# Minibinder design review: a ParE-like toxin

The target is a type II bacterial toxin-antitoxin system ParE-like toxin domain-containing protein.

Target sequence: MDLTFSLTKKMEKLIKKLEKRQRKLVDEYENKKEIILKNPGIGKTLKGDLSEYRVYDWTIQGTGIRLAYVYYMEDNHIVFVYFGTRENFYQELGRYVN

Starting binder: MVEAAKKLLRKLERGEPEGLWDVILLVRGFIRRYVRSEEFARRLMEAIDRYKRSSYEIFVEKLAEVLREEIEREEQ

Predicted starting complex, target first:
Amino acid sequence: MDLTFSLTKKMEKLIKKLEKRQRKLVDEYENKKEIILKNPGIGKTLKGDLSEYRVYDWTIQGTGIRLAYVYYMEDNHIVFVYFGTRENFYQELGRYVN
Amino acid sequence: MVEAAKKLLRKLERGEPEGLWDVILLVRGFIRRYVRSEEFARRLMEAIDRYKRSSYEIFVEKLAEVLREEIEREEQ
């Protein structure tokens, strides 16, 4: 099956909000999304109650950024759910998906 | 499990999830964290697979029906 992807509605709104004021961060997300689409297994799996999520980490100008997604292998489908800075990332991700 | 299921049901009834994948991820997370009954997990996943292509309103209502039925079972 060909790889497909979606964003949650909350993720769509996050991106739309950032496009107005933080375009560079949106460009970073777009770049890393393409990397993940070429290699869905690249993100590290989380532990605990968020264990279905994978996180891809990178740094820009000294700031750690994380992109969270889920890869459904049965459907060959990726769902992008949140990205943000390292600080409080797990709490924020939980807020976005719970 | 029952208290978590009631919380999830209230979120669905209030329309707190904003879209299809938001609901799917919320329900799958609930299954992972709280559901120990293989039959209950199967009913939820079956509802997702069967109704995710229906209208959003129908999809959410079918999930709510499964939750209500299990909550009632557990409280008897």

All structures and outcomes here are computed predictions, not measurements, and real binding may differ.

## Helix 2 and the binder's loops

Trial 1 makes Asp22Glu in binder helix 2, where the aspartate rests against target Thr8 and Lys9 and hydrogen-bonds to the backbone of Lys9 and Lys10. Predicted affinity is lower. The glutamate keeps only the Thr8 contact, and binder Glu18 loses its salt bridge to target Lys13. In this pose, the extra methylene probably carries the carboxylate past its backbone partners.

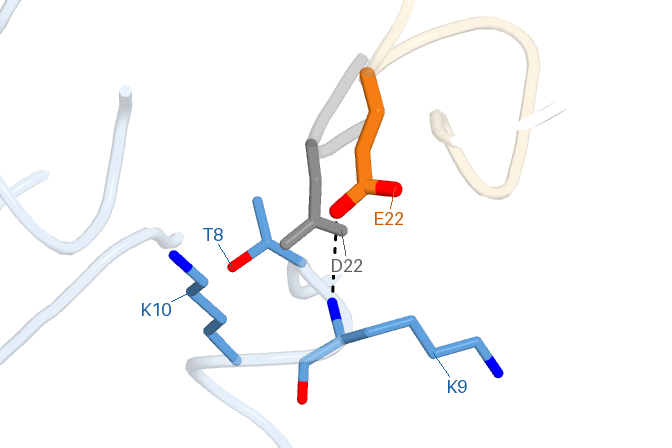
Asp22Glu beside target Thr8, Lys9 and Lys10, with the old side chain gray, the new one orange and target residues blue. Each close-up shows one of several predicted models, with close polar atoms joined by dashes; the description keeps to bonds found in a majority of the models.

Trial 2, Leu25Ala, shortens a helix 2 residue that lies against target Tyr53 and Val70. The design is predicted to bind much worse, and the binder cannot be placed reliably. Alanine is likely too small to cover this hydrophobic patch.

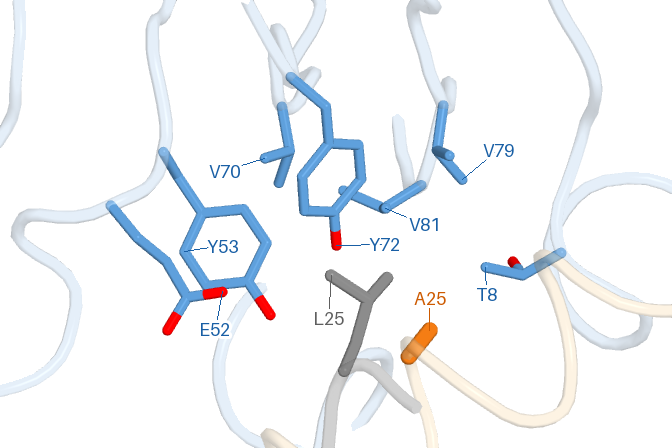
Leu25Ala near target Tyr53, Val70, Tyr72 and Val79.

Trial 3 replaces the same leucine, over target Tyr53 and Val70, with Leu25Lys. Predicted affinity falls far below the parent's, again without a dependable pose. Lysine has ample length but would probably bury a charge among nonpolar side chains.

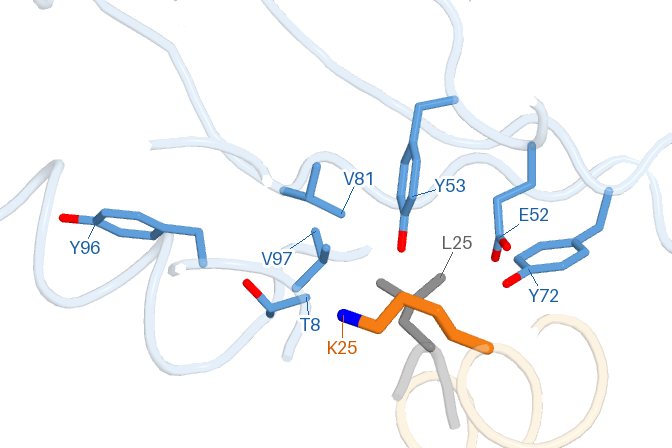
Leu25Lys near target Tyr53, Tyr72, Val81 and Tyr96.

Trial 4 is Glu18Asp + Arg32Phe + Arg33Leu. The binder's loop residue Glu18 touches target Lys9 and Lys10 and pairs with Lys13. On helix 2, Arg32 forms a salt bridge with target Glu52, while Arg33 hydrogen-bonds to target Asn98 and the Asp49 backbone. The combination is predicted to bind much worse, and its position is uncertain. Removing both arginines from an acidic loop is a plausible cause, though no substitution is isolated.

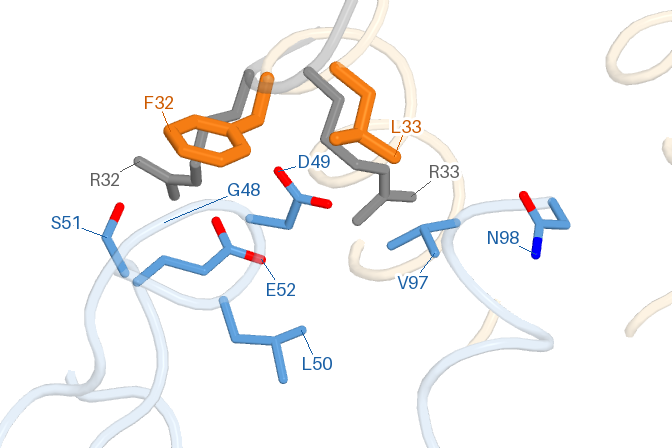
Arg32Phe and Arg33Leu beside target Asp49, Ser51, Glu52 and Asn98.

Trial 5, Glu18Asp + Asp22Glu + Lys52Leu, alters both acids beside target Lys9 and Lys10, plus a binder loop lysine that grazes target Asp75. Predicted affinity is much lower. No trustworthy pose emerges, so contacts cannot show which substitution matters most.

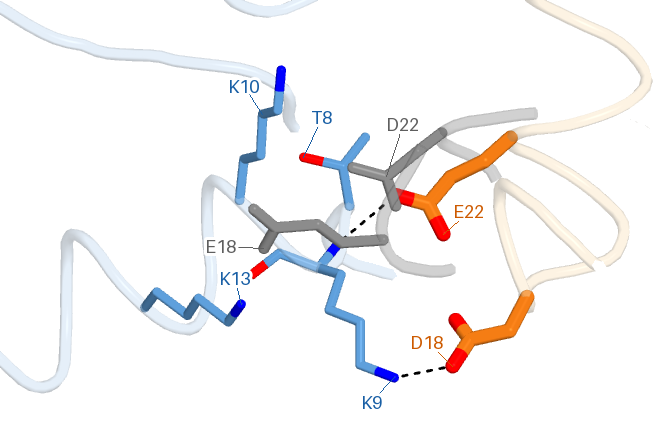
Glu18Asp and Asp22Glu beside target Thr8, Lys9, Lys10 and Lys13.

Trial 6, Glu18Ala + Asp22Glu + Leu63Phe, changes the same two acids and a helix 4 leucine with no lasting target contact. This design is predicted to bind better and becomes the parent. Ala18 touches target Lys9, Glu22 meets target Thr8 and hydrogen-bonds to the Lys9 backbone, and Phe63 stays off the interface. Binder Trp21 trades target Ser6 and Thr8 for Asp75, while binder Leu25 gains target Val79. Since Asp22Glu alone is unfavorable, one or both companions seem to compensate, perhaps by letting helix 2 settle differently.

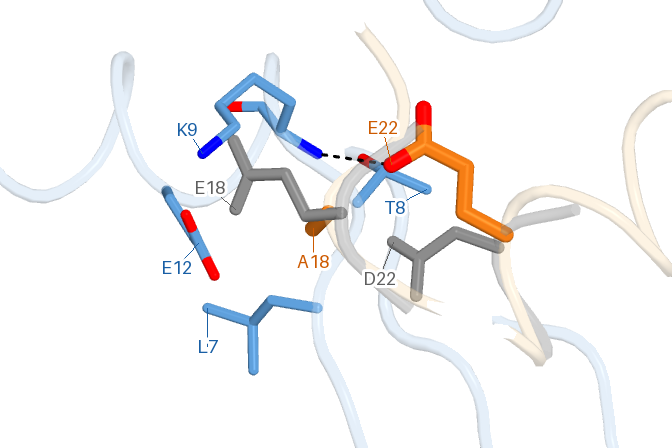
Glu18Ala and Asp22Glu near target Leu7, Thr8, Lys9 and Glu12, with the old binder laid onto the new pose.

## The contact face and the scaffold around it

Trial 7 makes Ala41Lys in helix 3, at a position that does not consistently touch the target. Predicted affinity drops sharply. The lysine finds no target partner either, but binder Leu25 loses target Val79 and binder Arg32 loses target Asp49. A long, charged side chain may disturb the packing that supports helix 2.

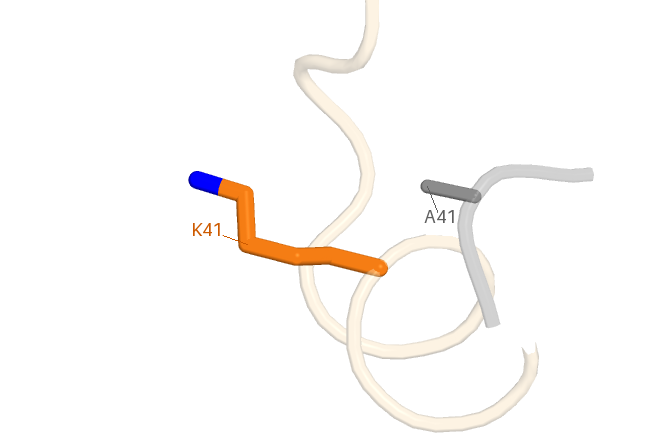
Ala41Lys, with no target residue close enough to draw.

Trial 8 is Leu25His + Arg28Ile + Arg32Asn, all on helix 2. In the parent, Leu25 covers target Tyr53, Val70 and Val79. Both arginines pair with target Glu52, with Arg28 also leaning on target Tyr72 and Arg32 hydrogen-bonding to target Ser51. The variant is predicted to bind far worse and has no reliable placement. It probably sacrifices both hydrophobic packing and charge pairing, in unknown proportions.

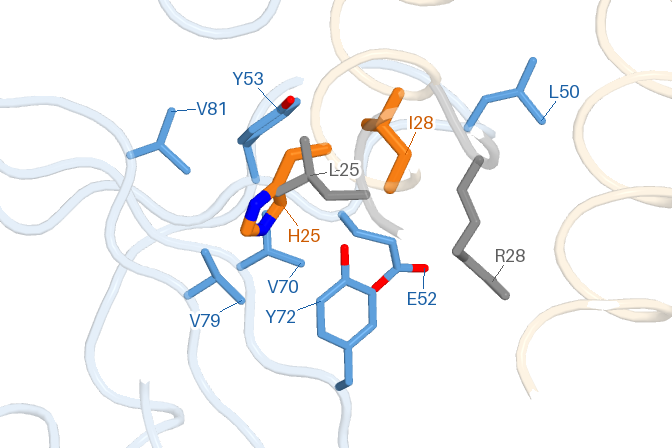
Leu25His and Arg28Ile near target Glu52, Tyr53, Val70, Tyr72 and Val79.

Trial 9, Ser37Asp, changes a binder loop serine that has no regular partner on the target. Predicted affinity is essentially unchanged, and the parent stays. The aspartate also makes no persistent contact, which may be why its charge is tolerated.

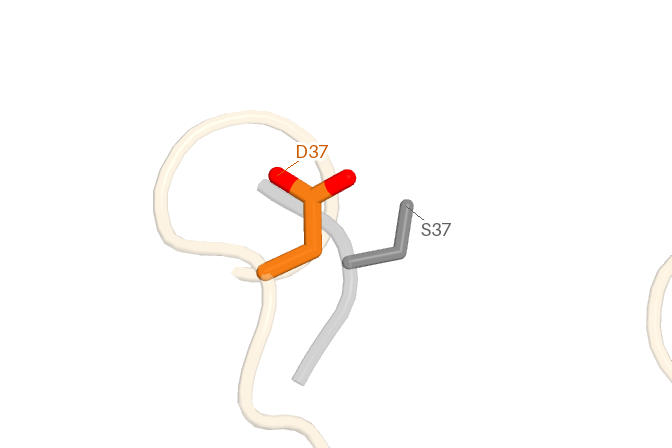
Ser37Asp, with no target residue within drawing range.

Trial 10 enlarges the loop residue resting on target Lys9 through Ala18Leu. The result is predicted to bind worse. Leucine only brushes Lys9, and binder Lys52 loses a salt bridge to target Glu74, although binder Ile24 gains target Tyr72. The bulkier side chain may fit this edge poorly and nudge the binder aside.

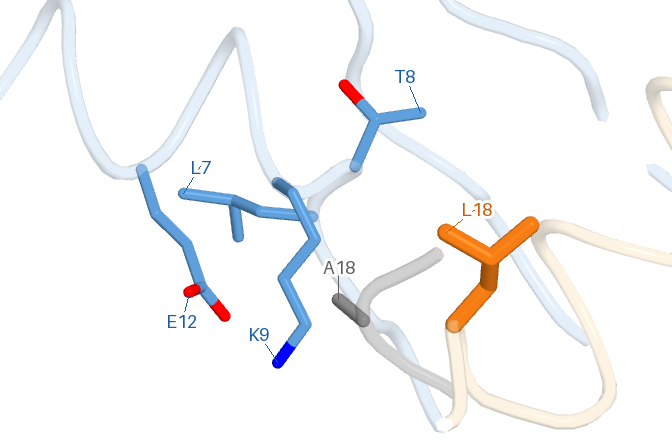
Ala18Leu beside target Leu7, Thr8, Lys9 and Glu12.

Trial 11, Trp21His, replaces the helix 2 indole that lies against target Tyr72, Asp75 and His77. Predicted affinity is far lower, with no convincing bound arrangement. Histidine's smaller, more polar ring likely cannot span the same surface.

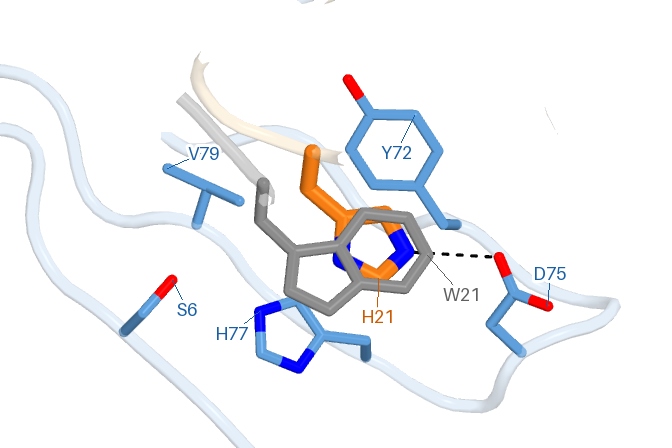
Trp21His near target Ser6, Tyr72, Asp75, His77 and Val79.

Trial 12 is Glu22Ala + Ile24Met + Lys52Leu. Glu22 holds target Thr8 and the Lys9 backbone, Ile24 on helix 2 skims target Tyr72, and Lys52 forms salt bridges with target Glu74 and Asp75. The trio is predicted to bind much worse. Met24 settles against Tyr72, but Ala22 and Leu52 lose hold of the target. The added packing apparently cannot repay the lost polar contacts, though individual effects are unresolved.

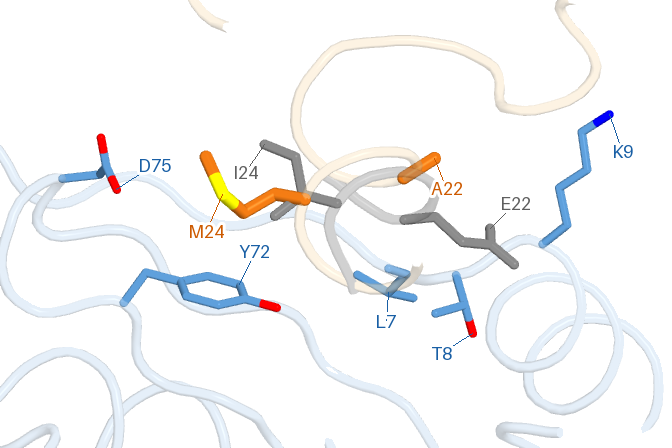
Glu22Ala and Ile24Met near target Thr8, Lys9, Tyr72 and Asp75.

## Helix 3 and the middle of helix 2

Trial 13 makes Phe40Leu in helix 3, where the phenylalanine has no sustained target contact. Predicted affinity is much higher, and the substitution is carried forward. Leu40 also stays off the target, yet binder Glu22 now hydrogen-bonds to target Tyr96, binder Leu25 packs against that ring, and binder Ala18 reaches target Thr8. Some contacts disappear, including hydrogen bonds to target Asn98. Repacking within the binder may present helix 2 more favorably to Tyr96.

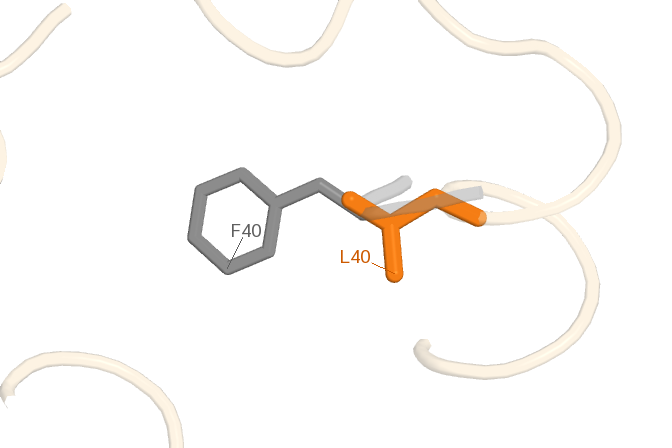
Phe40Leu, with no target residue near enough to show.

Trial 14 repeats Ala41Lys on this new parent, where the alanine still lacks a target partner. Once more the design is predicted to bind far worse. Lys41 remains off the interface while the salt bridges rearrange: binder Arg28 gains target Glu52, and binder Arg33 switches from Glu52 to target Asp49. These contacts do not explain the loss, and its recurrence suggests a problem within the binder's fold.

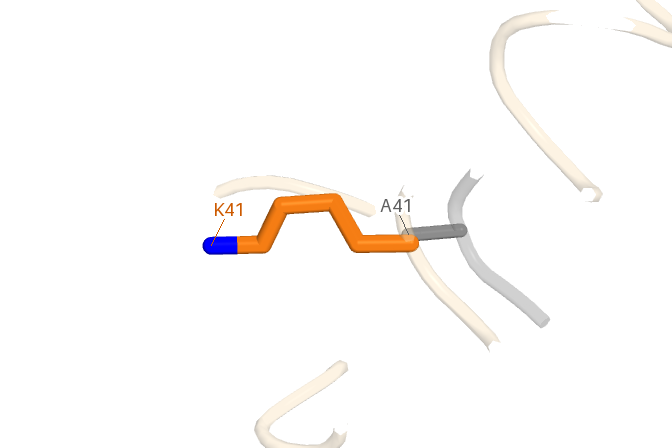
Ala41Lys, with no target residue in drawing distance.

Trial 15, Ala47Val, enlarges another helix 3 residue without a stable target contact. The variant is predicted to bind better and becomes the parent. Val47 does not engage the target, but binder Lys7 gains packing against target Asn98 while binder Lys52 loses packing against target Asp75. That exchange explains little; valine may instead improve the binder's internal packing.

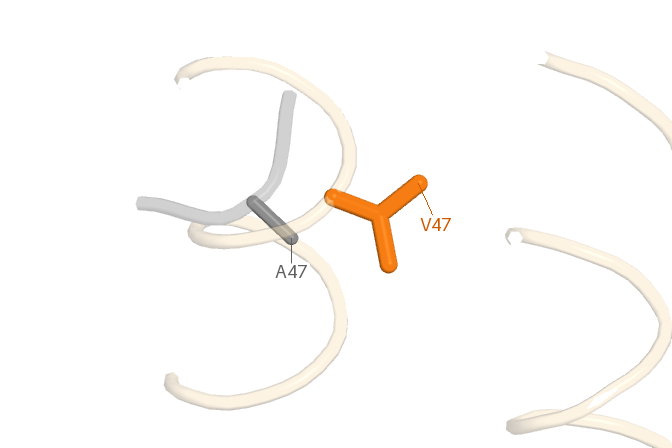
Ala47Val, with no target residue close enough to appear.

Trial 16, Glu22Asp, restores the starting residue where glutamate now touches target Thr8 and hydrogen-bonds to Tyr96 and the Lys9 backbone. Predicted affinity is much lower. Aspartate keeps these contacts, but binder Lys7 loses target Asn98 and binder Ala18 loses target Thr8, despite new salt bridges elsewhere. The shorter side chain may reach its partners only by shifting the binder. Together with trial 1, this suggests that the preferred length depends on the surrounding design.

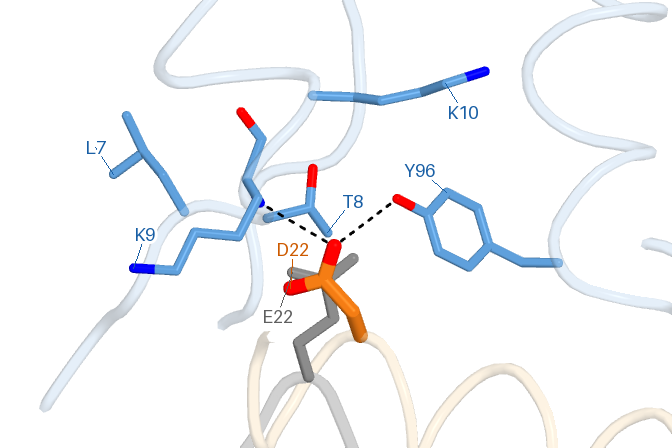
Glu22Asp beside target Thr8, Lys9, Lys10 and Tyr96.

## The interface as a whole

The best design comes from trial 15 and carries Glu18Ala + Asp22Glu + Phe40Leu + Ala47Val + Leu63Phe. It is predicted to bind far better than the start, with a confidently modelled interface.

Final binder: MVEAAKKLLRKLERGEPAGLWEVILLVRGFIRRYVRSEELARRLMEVIDRYKRSSYEIFVEKFAEVLREEIEREEQ

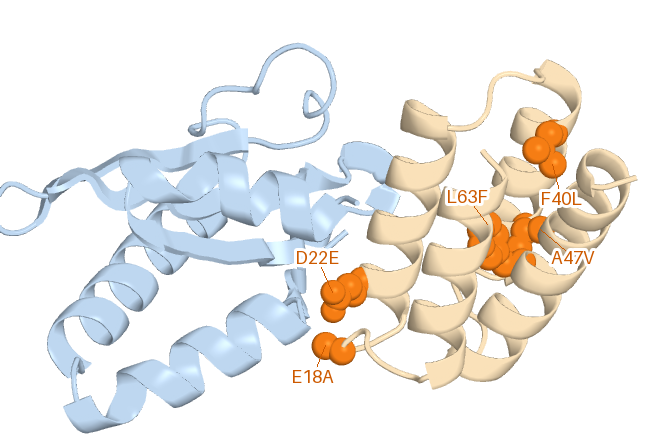
The final complex, with the target pale blue, the binder pale orange and side chains that differ from the start as orange spheres.

The predictions favor an interface carried by binder helix 2. Position 21 wants a large aromatic against target Tyr72, Asp75 and His77, and position 25 a leucine-sized hydrophobe over target Val70, Val79 and Tyr96. Position 22 suits an acid that reaches the target's Lys9 backbone and Tyr96, with glutamate preferred in the final scaffold. At position 18, alanine is favored over leucine.

Basic residues appear worth keeping, although they are changed only in combinations: Arg28 beside target Tyr72, Arg32 and Arg33 at the target's Asp49 to Glu52 loop, and binder Lys52 beside target Asp75.

Away from the contact face, the predictions favor binder Leu40 and Val47. They argue against lysine at 41, a small or charged residue at 25, and histidine in place of Trp21.